Interviewer: The target is a tail fiber assembly protein from Burkholderiaceae, and the binder is an 80-residue minibinder.

Target sequence: MGQKYARLDDERRIVSFYDEAFHSKAEIPEGVVKISDDDHAALLDGQSQGKCMALCEQGRPAFVEHRPRSIEEVLDVARRKRKRLLDESDRIVTRHRDQVDEGIATTLTDEQYRDVLRYRRELRDLPDQPGFPNIEWPAAPGT

Starting binder: MLSKESKEILKMFDSKDFQKIKEAEFRNGFVDLYKSFSGKYYILDNYPYDYVLSIIISKEQAEEIINGDSDEELKKIYGQ

A model of the two together, with the target as the first chain:
């Protein structure tokens, strides 16, 4: 195994890992900290608990709570989720319209297609709901 | 505020040397999959106003994120 490194921010939180098995010397920035394979594994295991990985002053694994998300971060995540769900549903709508235009059997029934359109309308209207983004997200049809 | 180091990582992934392959929802946020022009795969966990994390992954892990159950594969990558 190659030597592993962690890049830290000014609060000693880990922002990236590097490994000589995957990175050339030019790809590894200056100021990285060497970490053992065992410490690398411990960091990833601890991260699974939703904590932010860091190194203490001695260069060993440490974990800190993520700060609470700001209102702007919560809104950005919700808007990105809404856009992704709309984009994913675009393929379903496009396929159905192509099948209708071609005059071939559609994969979706008329009812299923209308459910997709309703789902898309609900997604488009989410920002107008009181309490957005702290709301119940509509379920994708067929879930 | 993003640190200097986090801004540099974001700028690197926004360069012509990287291509975003997929955006995956994970743990009430997003983890993005990138491929470098040299053929290496990375995930980028992005908290845009505070913190980012970049992890290199194998091609096999990337393929599972693209084609399989991305949530399960991301759990494995994060030590679940």
């Amino acid at each position: 195994m190659g030597q592993k490194y962690a890049r830290l921010d000014d609060e000693r939180r880990i922002v990236s890992f590097y490994d000589e098995a995957f990175h050339s010397k030019a790809e590894i920035p200056e100021g990285v900290v060497k970490i053992s394979d065992d410490d690398h594994a411990a960091l990833l295991d601890g991260q699974s608990q939703g904590k932010c990985m860091a190194l203490c002053e001695q260069g060993r694994p440490a974990f800190v709570e993520h700060r609470p998300r700001s209102i702007e971060e919560v809104l950005d995540v919700a808007r990105r989720k809404r856009k992704r769900l709309l984009d994913e549903s675009d393929r379903i709508v496009t396929r159905h319209r192509d099948q209708v235009d071609e005059g071939i059997a559609t994969t979706l029934t008329d009812e299923q297609y209308r459910d997709v359109l309703r789902y898309r309308r609900e997604l488009r209207d989410l920002p107008d709901q009181p309490g957005f983004p702290n709301i119940e997200w509509p379920a994708a049809p067929g879930t | 505020m993003l640190s200097k180091e986090s801004k540099e990582i974001l700028k690197m992934f926004d360069s012509k040397d990287f291509q975003k392959i997929k955006e995956a929802e994970f743990r009430n946020g997003f983890v993005d999959l990138y491929k470098s022009f040299s053929g290496k795969y990375y995930i980028l966990d992005n908290y845009p106003y505070d913190y980012v994390l970049s992890i290199i992954i194998s091609k096999e892990q990337a393929e599972e994120i693209i084609n399989g159950d991305s949530d399960e594969e991301l759990k494995k990558i994060y030590g679940q």

What is the site like?

Designer: It combines an exposed strand edge, neighboring loops and helices rich in charged residues. All structures and binding changes here are computed, and none is confirmed by measurement.

Interviewer: The first substitution in the binder is S54K. Ser54, in its fourth strand, makes backbone hydrogen bonds with target Val15 and Phe17. What happens?

Designer: It scores below the start, with no reliable pose. Lysine may be poorly tolerated where the strands pair.

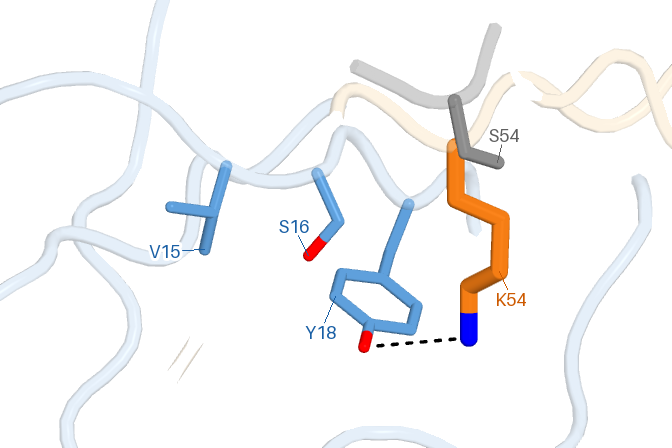
S54K beside target Val15, Ser16 and Tyr18, with the old side chain gray, the new one orange and target residues blue. Here and below, any dashes link polar atoms that lie close in one sampled model; some don't hold up in repeat predictions, and the text doesn't count them.

Interviewer: What about E5N/L53Y? Glu5, in the first helix, rests against target Arg7 and Asp9, and Leu53 against target Met53.

Designer: Predicted affinity is far lower than the start's, and the placement is uncertain. Tyrosine might crowd the interface, but either substitution could be responsible.

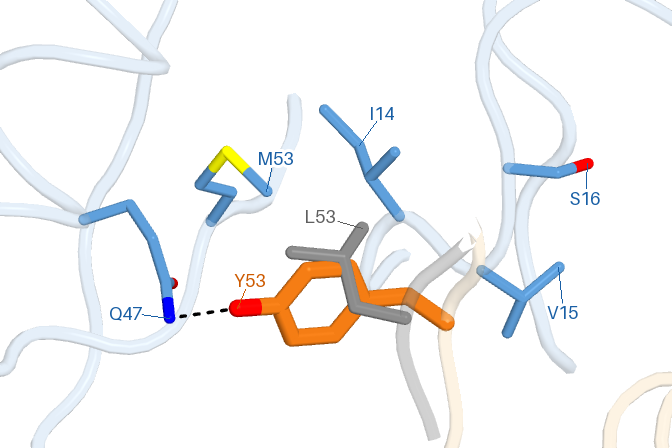
L53Y near target Val15, Gln47 and Met53.

Interviewer: E25V replaces a first-strand glutamate that forms salt bridges with target Lys81 and Arg84.

Designer: It outperforms the start in silico and becomes the best design so far. Val25 lies against both residues, while binder Glu23 switches its salt bridge from target Arg80 to Arg84. Valine probably suits both the strand and the hydrocarbon stems of those long side chains.

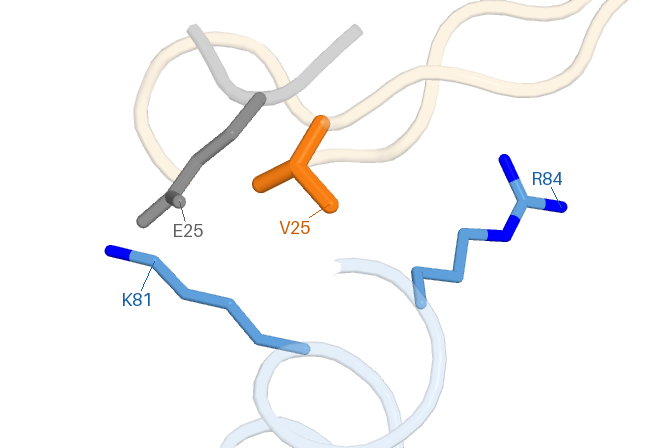
E25V with target Lys81 and Arg84.

Interviewer: On that background, E23K/V31R changes Glu23 and the second strand's Val31, which grazes target Arg84.

Designer: It scores far below the E25V design and has no dependable pose. Two added positive charges plausibly repel Arg84.

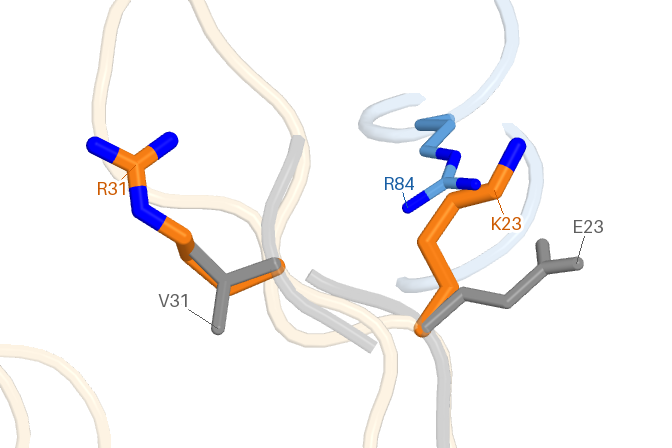
E23K/V31R laid onto the earlier pose, beside target Arg84.

Interviewer: And L53K/Y78G? Leu53 now contacts target Ile14 through Phe17 and Met53; Tyr78, in the last helix, meets target Leu44 and Gln47.

Designer: The pair is computed to be strongly unfavorable. Lys53 touches only Gln47, and Gly78 has no lasting contact. Lost hydrophobic packing at either position could explain it.

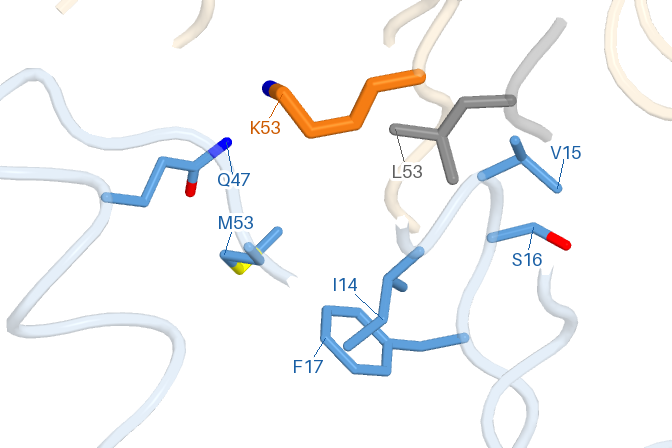
L53K among target Ile14, Phe17, Gln47 and Met53.

Interviewer: N28Y/S54H changes a loop asparagine with no steady partner, plus the strand-pairing serine.

Designer: Predicted affinity is about unchanged, so neither is kept. Tyr28 reaches target Gly50, and His54 keeps the pairing while adding target Ser16 and Tyr18. Losses elsewhere, including binder Asp50's salt bridge to target Arg13, may offset this.

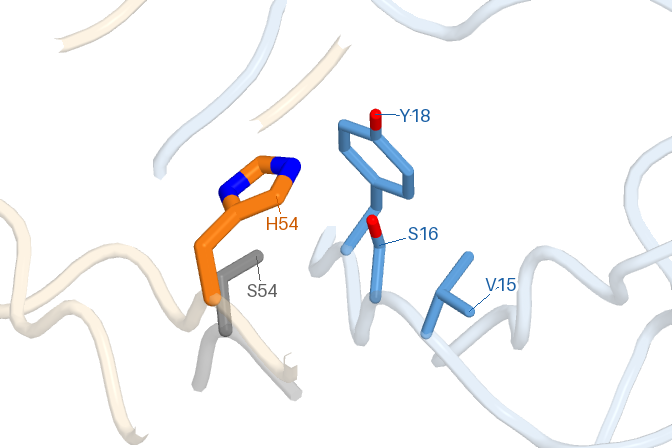
S54H beside target Val15, Ser16 and Tyr18.

Interviewer: What does I77L do? Ile77, in the last helix, only brushes target Leu44.

Designer: It scores about level with the best design so far and is not retained. Leucine makes the same marginal contact, probably too peripheral to matter.

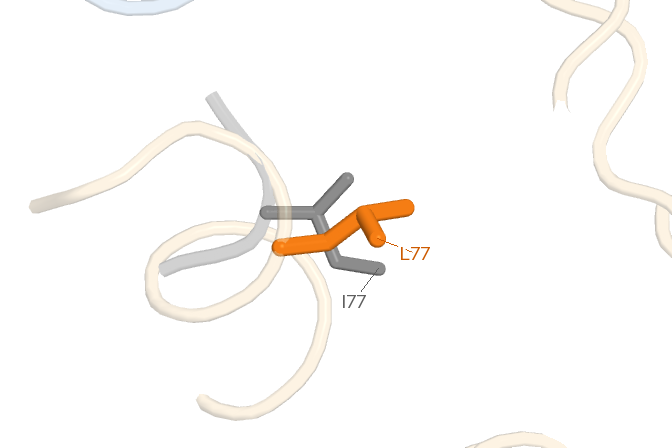
I77L, with no target residue close enough to draw.

Interviewer: Next is A24E, where the backbone of Ala24 hydrogen-bonds to target Arg84.

Designer: It is computed to be roughly neutral, and alanine stays. Glu24 leans on Arg84, but binder Glu23 loses its salt bridge there, suggesting an even trade.

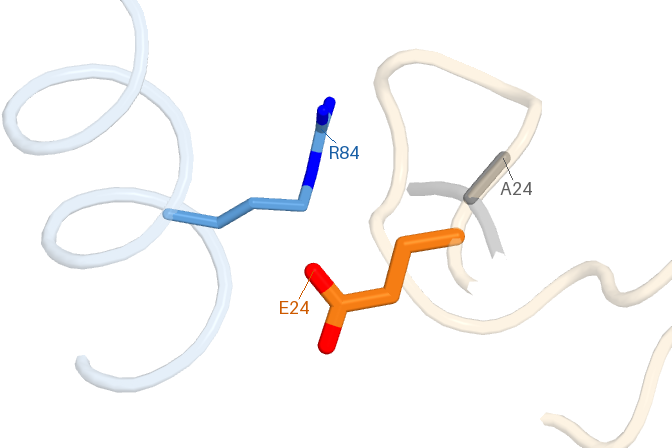
A24E beside target Arg84, with the old binder laid onto the new pose.

Interviewer: V25E/Y49P replaces the valine against target Lys81 and Arg84, and a loop tyrosine that contacts target Glu73, Asp76 and Val77, hydrogen-bonding to Asp76.

Designer: It underperforms by a wide margin in silico. Neither new residue holds a target contact. Glutamate already scores below valine at 25, and losing the aromatic ring probably adds to the cost.

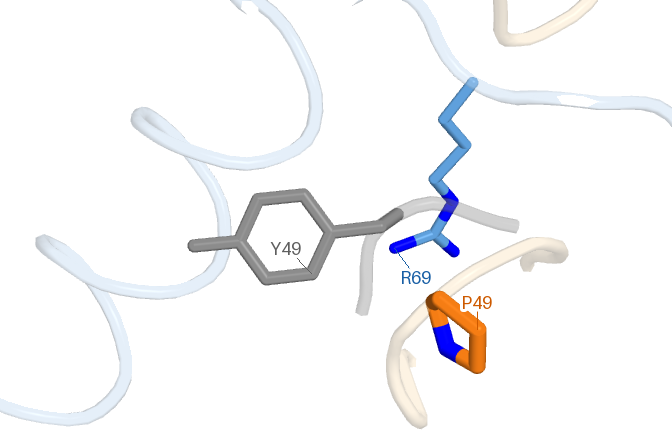
Y49P near target Arg69, with the old binder laid onto the new pose.

Interviewer: How about V25D/D50W? Besides that valine, it changes fourth-strand Asp50, which makes salt bridges to target Arg13 and Arg67 and hydrogen bonds to His66 and Arg67.

Designer: Predicted affinity is much lower. Asp25 pairs with target Arg84 but sits near negative Glu88, and Trp50 keeps only packing against His66. Repulsion and lost polar bonds may both contribute.

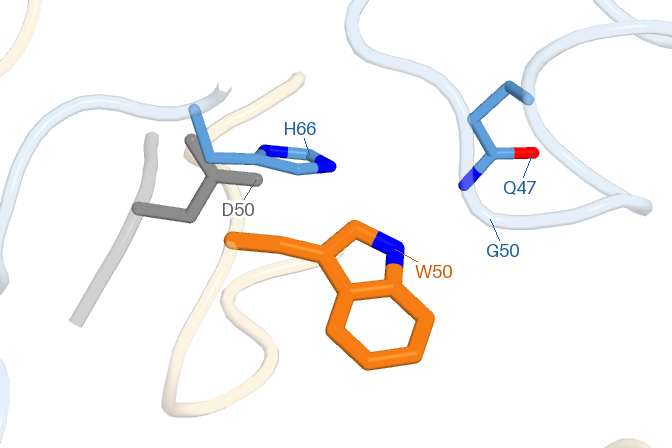
D50W near target Gln47, Gly50 and His66, with the old binder laid onto the new pose.

Interviewer: M1G/S54E changes the terminal methionine, which skims target Arg67, and the serine paired with target Val15 and Phe17.

Designer: This scores above the E25V design, and both substitutions carry forward. The backbone of Gly1 hydrogen-bonds to Arg67. Glu54 preserves the pairing and adds packing and a hydrogen bond with target Ser16. Either gain could account for the result.

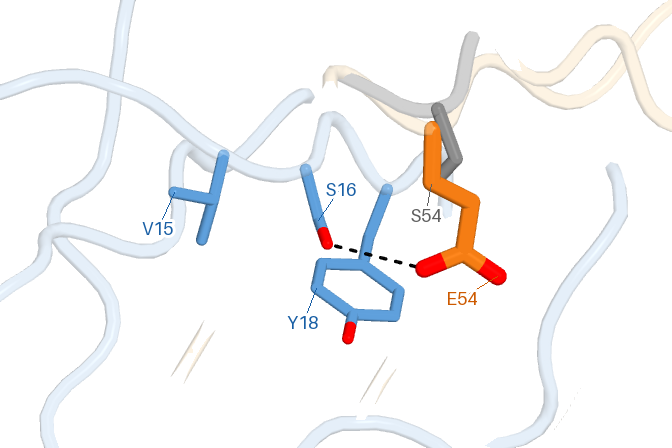
S54E beside target Val15, Ser16 and Tyr18.

Interviewer: In K22W/I55M, first-strand Lys22 starts near target Arg91, and fourth-strand Ile55 scarcely reaches target Phe17.

Designer: Predicted affinity is higher, making this the best design so far. Met55 settles against Phe17, Trp22 has no stable partner, and binder Tyr47 gains a hydrogen bond to target Gln47. Better packing, relief of charge repulsion or both may be at work.

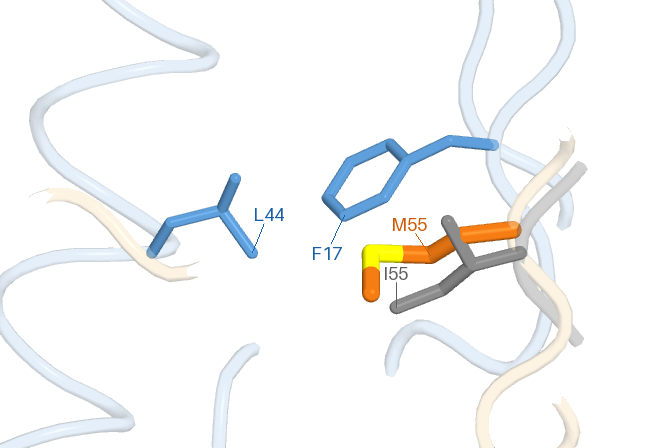
I55M with target Phe17 and Leu44.

Interviewer: What of S3A? Ser3, in the opening loop, lies against target Asp9.

Designer: It underperforms in silico. Ala3 still touches Asp9, while binder Tyr47 loses its bond to target Gln47. The local contacts offer no clear explanation.

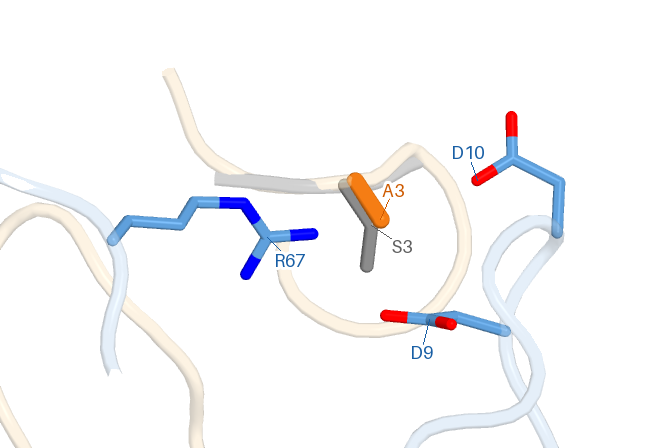
S3A near target Asp9, Asp10 and Arg67.

Interviewer: D45P alters a third-strand residue in glancing contact with target Gln47.

Designer: It is computed to be highly unfavorable. Pro45 makes no consistent contact, and binder Tyr47 again loses its hydrogen bond. Proline lacks a backbone NH and probably disturbs the binder's sheet.

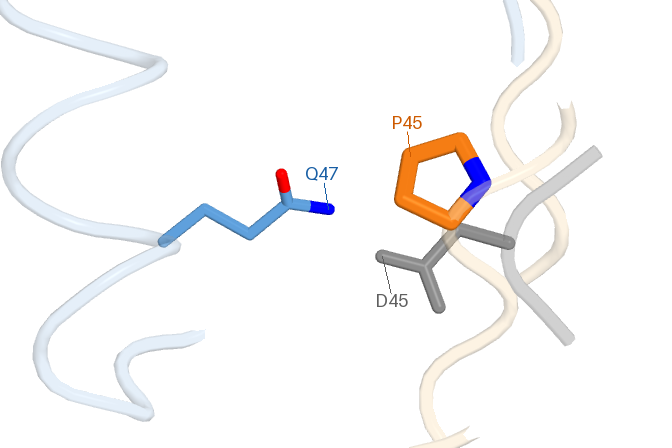
D45P beside target Gln47.

Interviewer: And E5H/I57S? Glu5 lies against target Arg7 and Asp9, near Asp10, while loop residue Ile57 just reaches target Phe22.

Designer: It scores far below the best design so far. With no trustworthy pose, the cause is unclear, though Glu5 may complement Arg7 or Ile57 may support the fold.

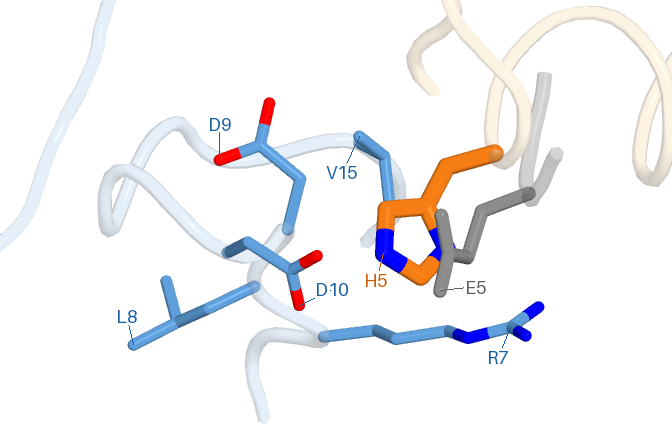
E5H near target Arg7, Asp9 and Asp10.

Interviewer: E54R replaces the glutamate bonded to target Val15, Ser16 and Phe17.

Designer: Predicted affinity is far lower. Arg54 loses those bonds and merely grazes target Phe17 and Leu44. Together with the lysine result, this suggests that long, positive side chains disrupt the pairing here.

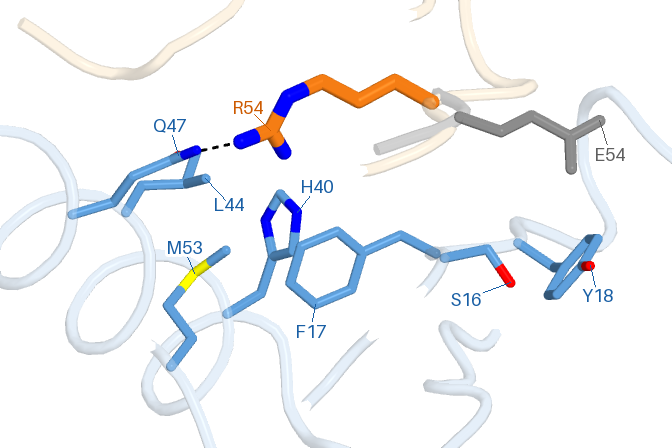
E54R among target Ser16, Phe17 and Leu44.

Interviewer: What about V31D/D50T? The backbone of Val31 now hydrogen-bonds to target Arg84, and Asp50 bonds to target His66 and Arg67.

Designer: It underperforms heavily in silico, without a convincing pose. Aspartate may destabilize the second strand, or threonine may fail to reproduce Asp50's bonds.

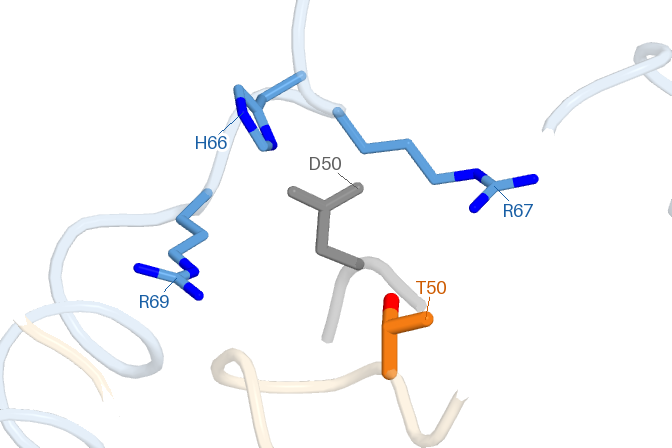
D50T laid onto the earlier pose, near target His66, Arg67 and Arg69.

Interviewer: R27Y/I56M changes a loop arginine against target Ser48 and a fourth-strand isoleucine against target Phe22 and His23.

Designer: It scores below the best design so far. Tyr27 finds no steady partner, and Met56 keeps only His23. Either loss of packing could matter.

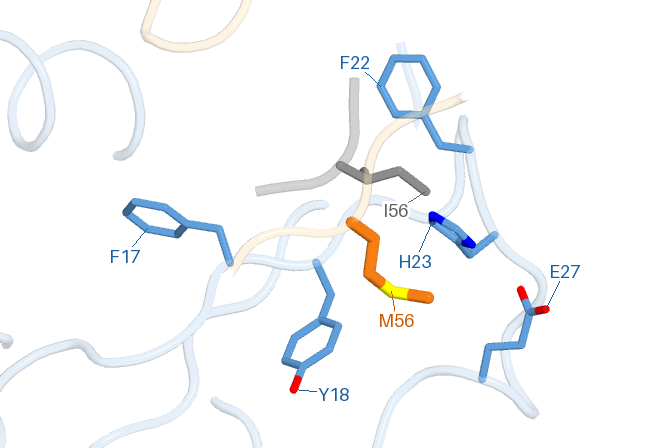
I56M near target Phe22 and His23.

Interviewer: Which design is best overall?

Designer: The one carrying M1G/K22W/E25V/S54E/I55M. Its predicted affinity is far higher than the start's, and its interface is modelled with confidence.

Final binder: GLSKESKEILKMFDSKDFQKIWEAVFRNGFVDLYKSFSGKYYILDNYPYDYVLEMIISKEQAEEIINGDSDEELKKIYGQ

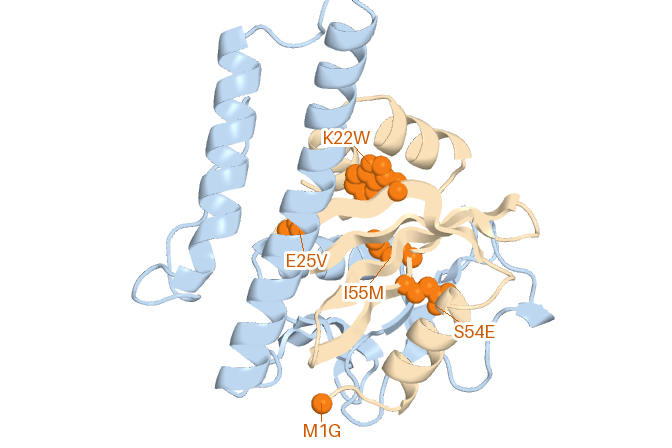
The final complex, with the target pale blue, the binder pale orange and side chains that differ from the start as orange spheres.

Interviewer: So what does this target want from a binder?

Designer: The predictions favor a binder strand paired with target Val15 and Phe17, with a side chain such as Glu54 that can hydrogen-bond to target Ser16. Hydrophobic Leu53, Met55 and Ile56 flank it, covering target Met53, Phe17 and Phe22. Along the target's charged helix, they favor a small nonpolar Val25 against Lys81 and Arg84, the only gain traced to a single substitution. They also favor keeping the binder's aromatic Tyr49 and acidic Asp50, though the evidence for these and the flanking residues comes from paired changes.

In the binder, they argue against lysine or arginine at 54, acids at 25, proline at 45 and alanine at 3, and, less certainly, against added positive charge facing target Arg84.